# A nanobody against YchJ

The starting design is a nanobody (VHH) with all three CDR loops resting on its target, the UPF0225 protein YchJ from a Methylococcaceae bacterium. Every structure here is generated by a model, and every effect on binding is predicted from those structures rather than measured.

Target sequence: MSVNVPKLCPCGSKIKYLQCCGQYLEQSIGAPTAQALMRSRYSAYVLCDEAYLLRTWHGSTRPEQLGLEKDAVNWLKLEVLATNYGSPLDEHGTVEFIACYQVQDKKQKIHEVSRFLKQDSQWFYVDGVLYAQ

Starting nanobody: QVQLQESGGGLVQPGGSLRLSCAASGSSISLYSMGWYRQAPGKQRELVAAISLAGRTDYADSVKGRFTISRDNAKNTVYLQMNSLKPEDTAVYYCTARHLWNGAEYWGQGTQVTVSS

Computed backbone of the complex, before any changes:
């Protein structure tokens, strides 16, 4: 667990981190919905928590490693645009979002529809479709 | 979705140099780790060099000290400077990109490098 946790959740919920995504990153509590998982994975990118990203990545698409580097990406904002299925009773779901970031003083964004599957009562990220910026 | 186009390959004598370029389009490479692979006829594809988002590099033992990978995000381009070329370096060289967020991997069409007298 990171010793230097933020006060407010990086996902932009305006809720205290430990009561938002920190429930999933800092404790052994699985995200209950596809959206909660997606927000927690965004927070994991912000906090460079590669282990969380890999253990929440579906095995069929999981890379061997990500090689996250502290301070390589400055994540600015997450905006969830839509969800389809992904409730606690669903077996699949999608989340559409925009994430704004900055690398080498250039601001850019990701626009993705991410696909999630529930396996063994846990949600996993599978893959996503990137839209042109 | 990034498209990758290699250039700079060709015929060169042993001991010579070449600089490969990989121009990316369709998306910024700023969230991609980038690399060069090569494949000689009848052999398995092998990693030659890789460069992270922050610019950290890694090289195959066979090219350390002779090859240098670099990236220029402003030009959306990755380079491979190849010095002291040997006949063993003859191969098709492929530029690759892996997206940080979704893990998607993209490959160029390749450029031929031939090291021969």
């Amino acid at each position: 667990m990171s010793v230097n946790v933020p006060k407010l959740c990086p996902c932009g919920s305006k809720i205290k981190y430990l009561q938002c995504c920190g429930q999933y990153l800092e404790q052994s509590i699985g995200a209950p919905t596809a959206q909660a998982l997606m927000r927690s994975r965004y927070s994991a990118y912000v906090l460079c928590d590669e282990a969380y990203l890999l253990r929440t990545w579906h095995g069929s698409t999981r890379p061997e490693q990500l090689g996250l580097e502290k301070d390589a990406v400055n994540w600015l904002k997450l905006e969830v645009l839509a969800t389809n299925y992904g409730s606690p009773l669903d077996e699949h779901g999608t989340v559409e979002f925009i994430a704004c970031y900055q690398v080498q003083d250039k601001k850019q964004k990701i626009h993705e529809v991410s696909r999630f599957l529930k396996q063994d009562s846990q949600w996993f990220y599978v893959d996503g479709v990137l839209y042109a910026q | 979705q990034v498209q990758l186009q290699e250039s700079g390959g060709g015929l060169v004598q042993p001991g010579g140099s070449l600089r490969l370029s990989c121009a990316a389009s369709g998306s910024s490479i700023s969230l991609y780790s980038m690399g060069w692979y090569r494949q000689a006829p009848g052999k398995q594809r092998e990693l030659v060099a890789a460069i992270s988002l922050a610019g950290r590099t890694d090289y195959a033992d066979s090219v350390k000290g002779r090859f240098t990978i670099s990236r220029d995000n402003a030009k959306n381009t990755v380079y491979l400077q190849m010095n002291s070329l040997k006949p063993e370096d003859t191969a098709v060289y492929y530029c690759t990109a892996r997206h940080l967020w979704n893990g998607a991997e993209y490959w160029g069409q390749g450029t031929q490098v031939t090291v021969s007298s």

Numbering runs sequentially along each chain and follows no antibody scheme.

In CDR1, Leu31 lies against target Val73, Trp75, Tyr101 and Ile110, while Ser28 and Ser30 hydrogen-bond to target Gln108 and Tyr101, respectively. CDR2 gathers around target Glu69. In CDR3, Trp101 nestles among target Tyr42, Tyr45, Trp75, Phe97 and Ile110 and hydrogen-bonds to target Glu112.

Each mutant is built on and compared with the template, the best design so far. Substitutions carry forward only when a mutant outperforms it.

## CDR3 and the target's Tyr45

Problem: What does changing leucine 100 to phenylalanine do?

Solution: The mutant underperforms by a wide margin in silico. Leu100 rests against target Tyr45 and Leu68, with a backbone hydrogen bond to Tyr45. Phe100 instead meets target Val73, Trp75, Tyr101 and Ile110, the patch Leu31 occupies in the template. The nanobody shifts, and Ser28 and Ser30 lose their hydrogen bonds, suggesting that the ring does not fit leucine's place.

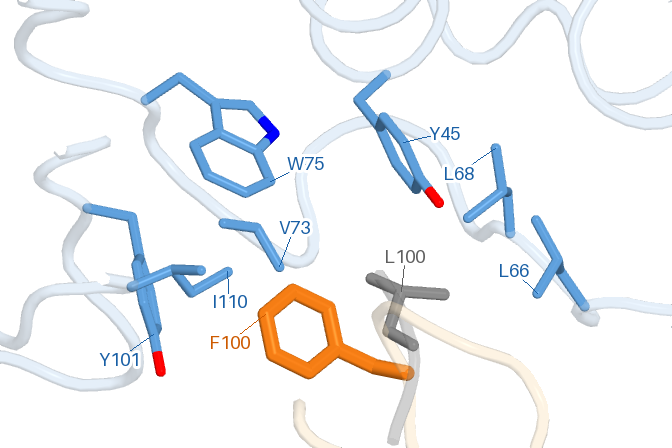
Leucine 100 to phenylalanine near target Tyr45, Leu68 and Trp75, with the old side chain gray, the new one orange and target residues blue. In every panel, a dashed line is a polar contact in that particular model; the text goes by what most predictions agree on, which may be fewer bonds.

## CDR2 and the target's Glu69

Problem: How does serine 52 to arginine fare?

Solution: Predicted binding is about the same. Ser52 hydrogen-bonds to target Glu69, whereas Arg52 lies against target Gly67 and Glu69 without forming a salt bridge. The binder's Leu53 and Arg56 gain backbone hydrogen bonds to Glu69, but Arg56 loses its salt bridge there, so gains and losses may cancel.

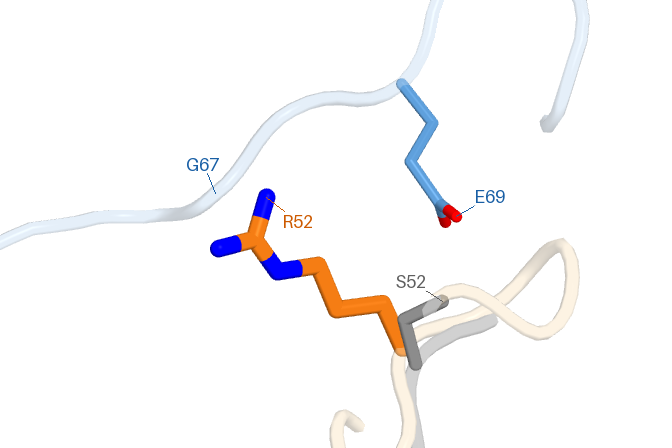
Serine 52 to arginine, with target Gly67 and Glu69.

Problem: What about serine 52 to lysine?

Solution: This mutant also ties with the template in silico. Lys52 trades serine's hydrogen bond for the same contacts as arginine, and its neighbours respond alike. Extra positive charge here seems to bring no net benefit, despite the nearby acid.

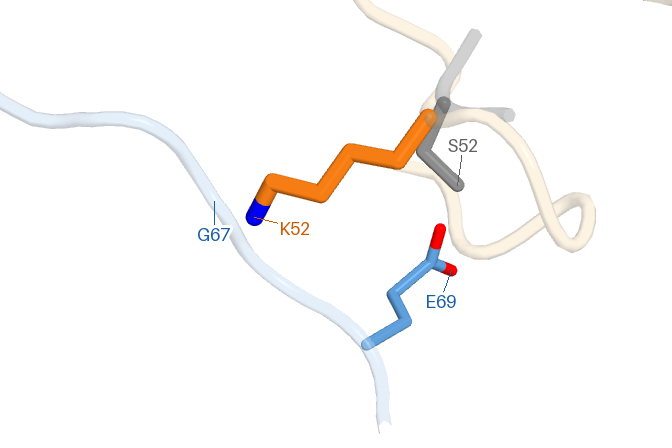
Serine 52 to lysine, with target Gly67 and Glu69.

## The edges of CDR3 and CDR1

Problem: What follows from glycine 103 to aspartate, in CDR3?

Solution: Little changes in predicted binding. Gly103 only grazes target Trp57, while Asp103 settles against target Trp57 and Pro63. The binder's Trp101 loses its hydrogen bond to target Glu112, which may offset the added contact.

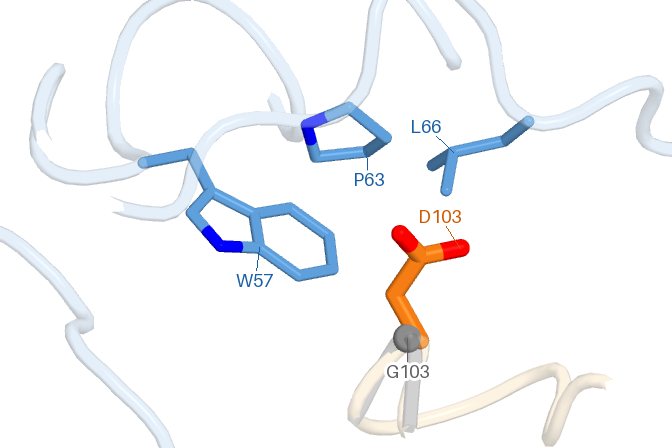
Glycine 103 to aspartate, with target Trp57 and Pro63.

Problem: What is the effect of tyrosine 32 to glycine, in CDR1?

Solution: The substitution is predicted to diminish binding. Tyr32 merely brushes target Leu130, and Gly32 makes no lasting contact. Nearby contacts reshuffle, with Ser28 losing target Gln108 and Leu31 losing target Val73. Tyrosine may support the loop's shape, which flexible glycine would do poorly.

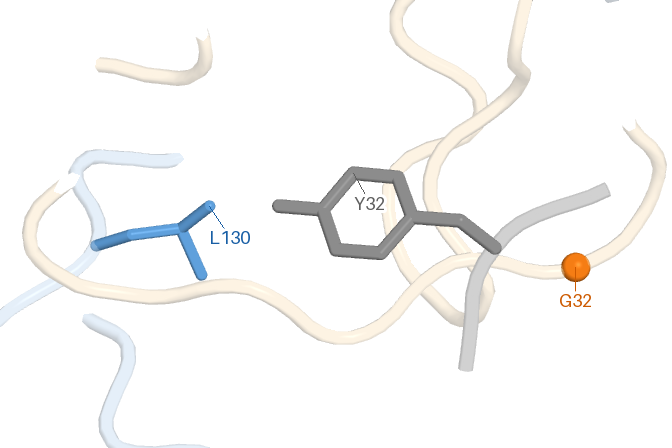
Tyrosine 32 to glycine, with target Leu130.

## The middle of CDR3

Problem: How does histidine 99 to valine compare?

Solution: Predicted binding is sharply diminished. Both side chains lie against target Leu130. Elsewhere, Asn102 gains contact with target Tyr125, and framework Asn73 loses its hydrogen bond to target Gln104. These modest changes do not explain so large a drop.

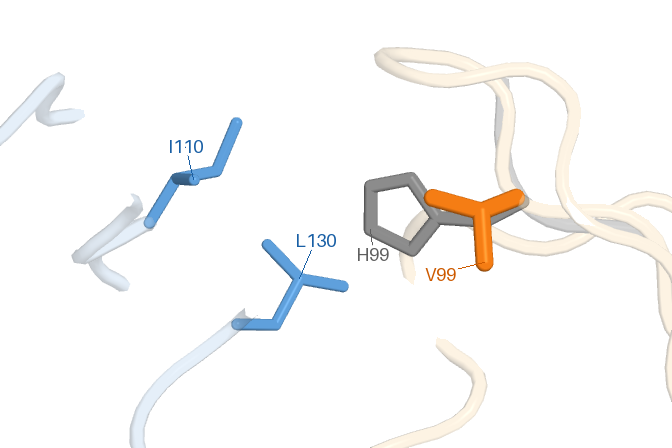
Histidine 99 to valine, with target Ile110 and Leu130.

Problem: What happens with leucine 100 to glutamate?

Solution: In silico, the mutant heavily underperforms. Glu100 keeps the backbone hydrogen bond to target Tyr45 and the contact with target Leu68, but no longer packs against Tyr45. Placing a charge in these nonpolar surroundings is probably costly.

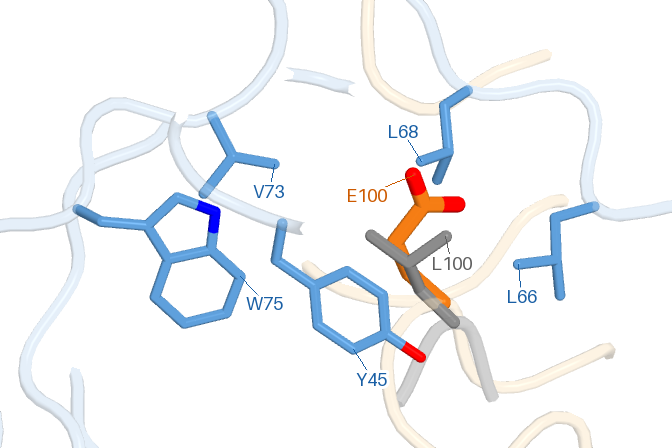
Leucine 100 to glutamate, with target Tyr45, Leu66 and Leu68.

## Small side chains in CDR2 and CDR1

Problem: What does alanine 54 to serine bring?

Solution: The mutant is level with the template in silico. Ser54 retains alanine's backbone hydrogen bond to target Glu69 and replaces its packing there with a side-chain hydrogen bond. A hydroxyl suits a carboxylate, but competition from water may limit the reward.

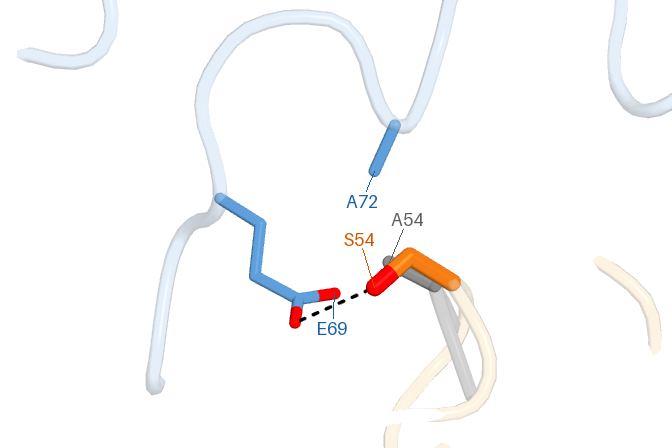
Alanine 54 to serine, with target Glu69 and Ala72.

Problem: And serine 28 to threonine?

Solution: Predicted binding holds steady. Ser28 hydrogen-bonds to target Gln108, while Thr28, with its extra methyl group, simply leans on it. That particular bond appears dispensable.

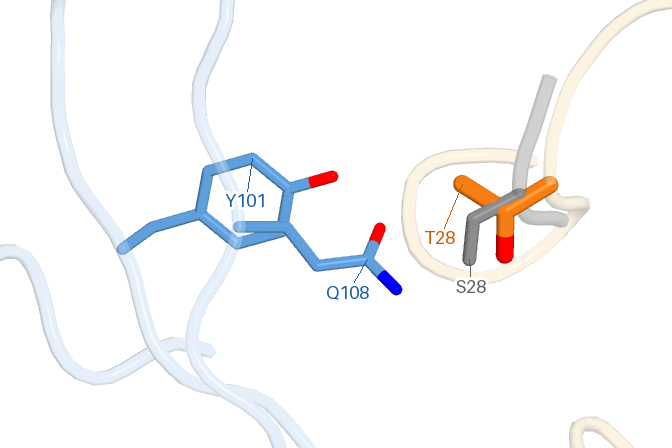
Serine 28 to threonine, with target Tyr101 and Gln108.

## CDR3 and the target's Leu130

Problem: What comes of histidine 99 to tryptophan?

Solution: This is predicted to diminish binding greatly. Trp99 keeps histidine's contact with target Leu130 and also reaches target Ile110. However, Leu31 leaves target Trp75, and hydrogen bonds break between Asn73 and target Gln104 and between Leu100's backbone and target Tyr45. The large ring may displace its neighbours.

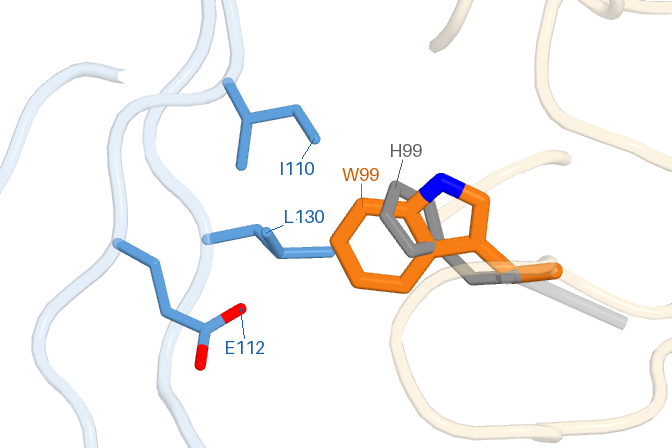
Histidine 99 to tryptophan, with target Ile110, Glu112 and Leu130.

## Across the loops

Problem: How do serine 30 to aspartate, leucine 53 to isoleucine and asparagine 102 to serine fare together?

Solution: The combination roughly matches the template in silico. Asp30 keeps serine's hydrogen bond to target Tyr101 and adds one to target Gln108, but leaves target Val103. Ile53, like leucine, hardly meets the target. Ser102 loses asparagine's hydrogen bond to target Glu112. Opposing effects could be hidden in the tie.

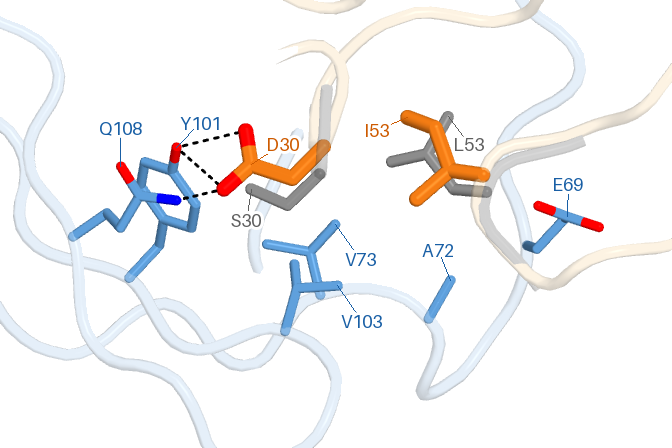
Serine 30 to aspartate and leucine 53 to isoleucine, with target Glu69, Val73, Tyr101 and Gln108.

Problem: What results from serine 52 to glycine, alanine 54 to serine and histidine 99 to phenylalanine?

Solution: This mutant outperforms in silico and becomes the template. Gly52 gives up serine's hydrogen bond to target Glu69, while Ser54's hydroxyl and Leu53's backbone each gain one. Phe99 only skims target Leu130, where histidine packed. Arg98 and Asn102 gain contact with target Gln65 and Trp57, respectively, although CDR1 loses hydrogen bonds.

Glycine may let CDR2 settle around Glu69, but no single substitution can take the credit. Ser54 alone was neutral, and the other two are untested alone.

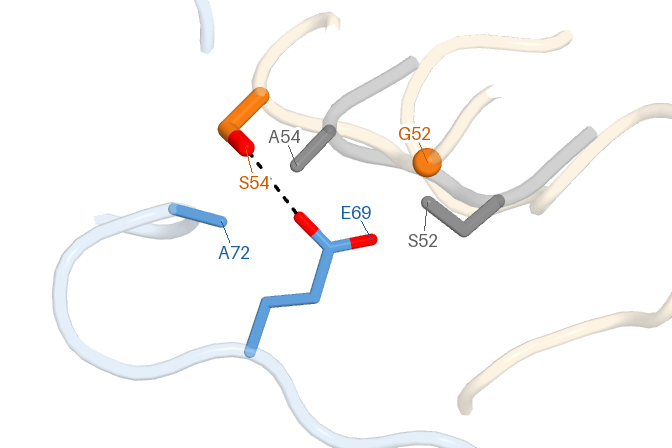
Serine 52 to glycine and alanine 54 to serine, with target Glu69 and Ala72.

Problem: What do arginine 98 to asparagine, leucine 100 to tryptophan and asparagine 102 to valine do together?

Solution: The mutant markedly underperforms the new template in silico. Asn98 loses arginine's contact with target Gln65, while Val102 stays against target Trp57. Trp100 keeps target Tyr45 but swaps Leu68 for Val73, Trp75 and Tyr101, and the binder's Leu31 loses target Val73 and Ile110. The echo of Phe100 suggests crowding, though the effects cannot be separated.

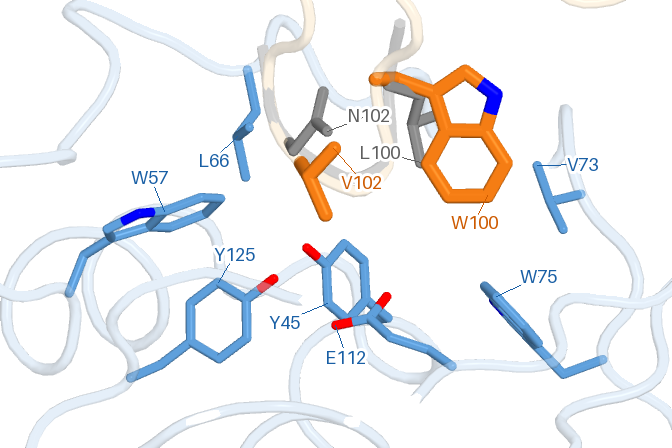
Leucine 100 to tryptophan and asparagine 102 to valine, with target Tyr45, Trp57, Val73 and Trp75.

Problem: What about serine 54 to proline, arginine 56 to phenylalanine and glycine 103 to serine?

Solution: Together they are predicted to diminish binding severely. Pro54 lies against target Glu69 and Ala72 but, lacking a backbone NH and a hydroxyl, loses serine's hydrogen bonds to Glu69. Leu53's backbone bond goes too. Phe56 scarcely reaches Glu69, and Arg56 already had no steady contact. Ser103 presses on target Trp57 and Pro63, while Arg98 and Asn102 lose their contacts. The loosened grip on Glu69 is a plausible but unisolated cause.

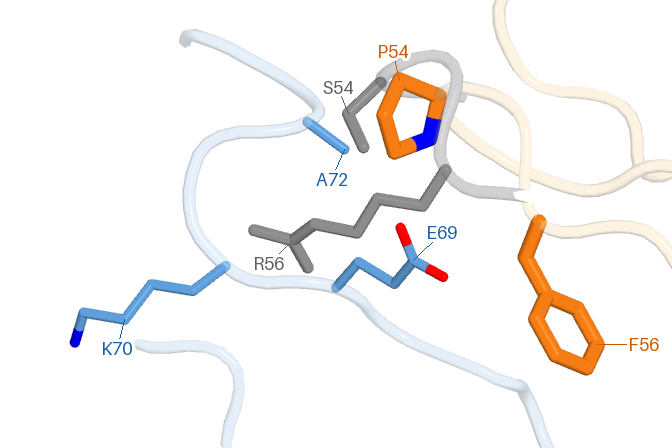
Serine 54 to proline and arginine 56 to phenylalanine, with target Glu69, Lys70 and Ala72.

## The backbone of CDR2

Problem: What does leucine 53 to alanine do?

Solution: It is predicted to boost binding, and the mutant becomes the template. Ala53 preserves leucine's backbone hydrogen bond to target Glu69. Ser54 gains contact with target Ala72, Arg98 reaches target Leu66, and Leu100 moves from target Leu68 to Gly67. Trimming a side chain that makes little contact may let the loops sit closer.

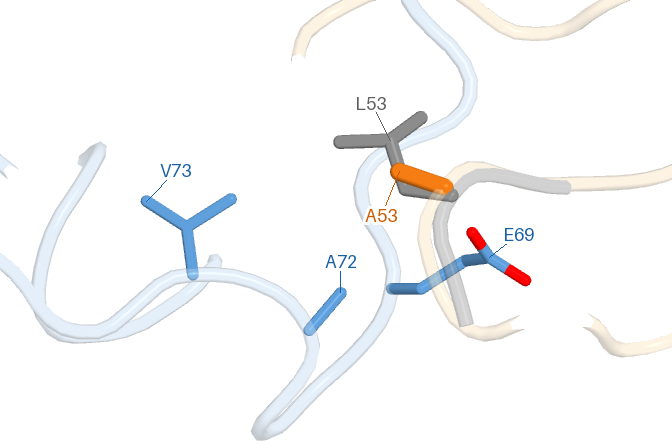
Leucine 53 to alanine, with target Glu69, Ala72 and Val73.

## What this target wants

The best design outperforms the start in silico, with a confidently predicted interface. It carries serine 52 to glycine, leucine 53 to alanine, alanine 54 to serine and histidine 99 to phenylalanine.

Final nanobody: QVQLQESGGGLVQPGGSLRLSCAASGSSISLYSMGWYRQAPGKQRELVAAIGASGRTDYADSVKGRFTISRDNAKNTVYLQMNSLKPEDTAVYYCTARFLWNGAEYWGQGTQVTVSS

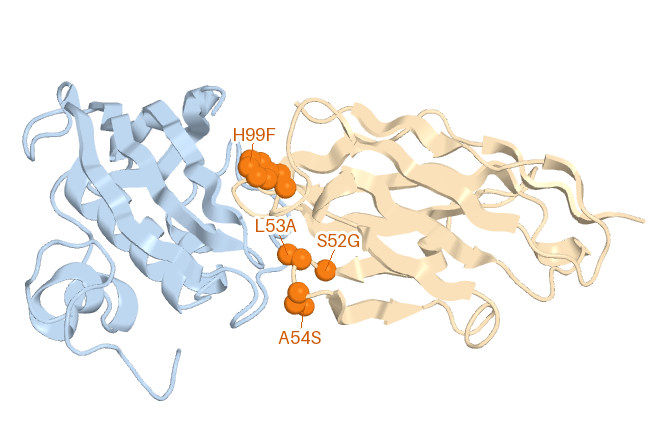
The final complex, with the target pale blue, the binder pale orange and side chains that differ from the start as orange spheres.

The predictions favor a hydrophobic core in which the binder's Trp101 meets target Tyr45, Trp75, Phe97 and Ile110, and Leu31 covers target Val73, Tyr101 and Ile110. Neither binder residue was varied, so their importance is inferred from contacts. Around them, Arg98 rests on target Gln65 and Leu66, Asn102 touches target Trp57, and small polar residues at 28 and 30 meet target Gln108.

At target Glu69, the predictions favor small residues at binder positions 52 to 54, with the backbone at 53 and 54 free to hydrogen-bond. Added positive charge at 52 brings no predicted gain. They also favor leucine at 100, tyrosine at 32, and histidine or phenylalanine at 99. The choices to avoid, by these predictions, are aromatic rings or glutamate at 100, valine or tryptophan at 99, glycine at 32 and, more tentatively, proline at 54.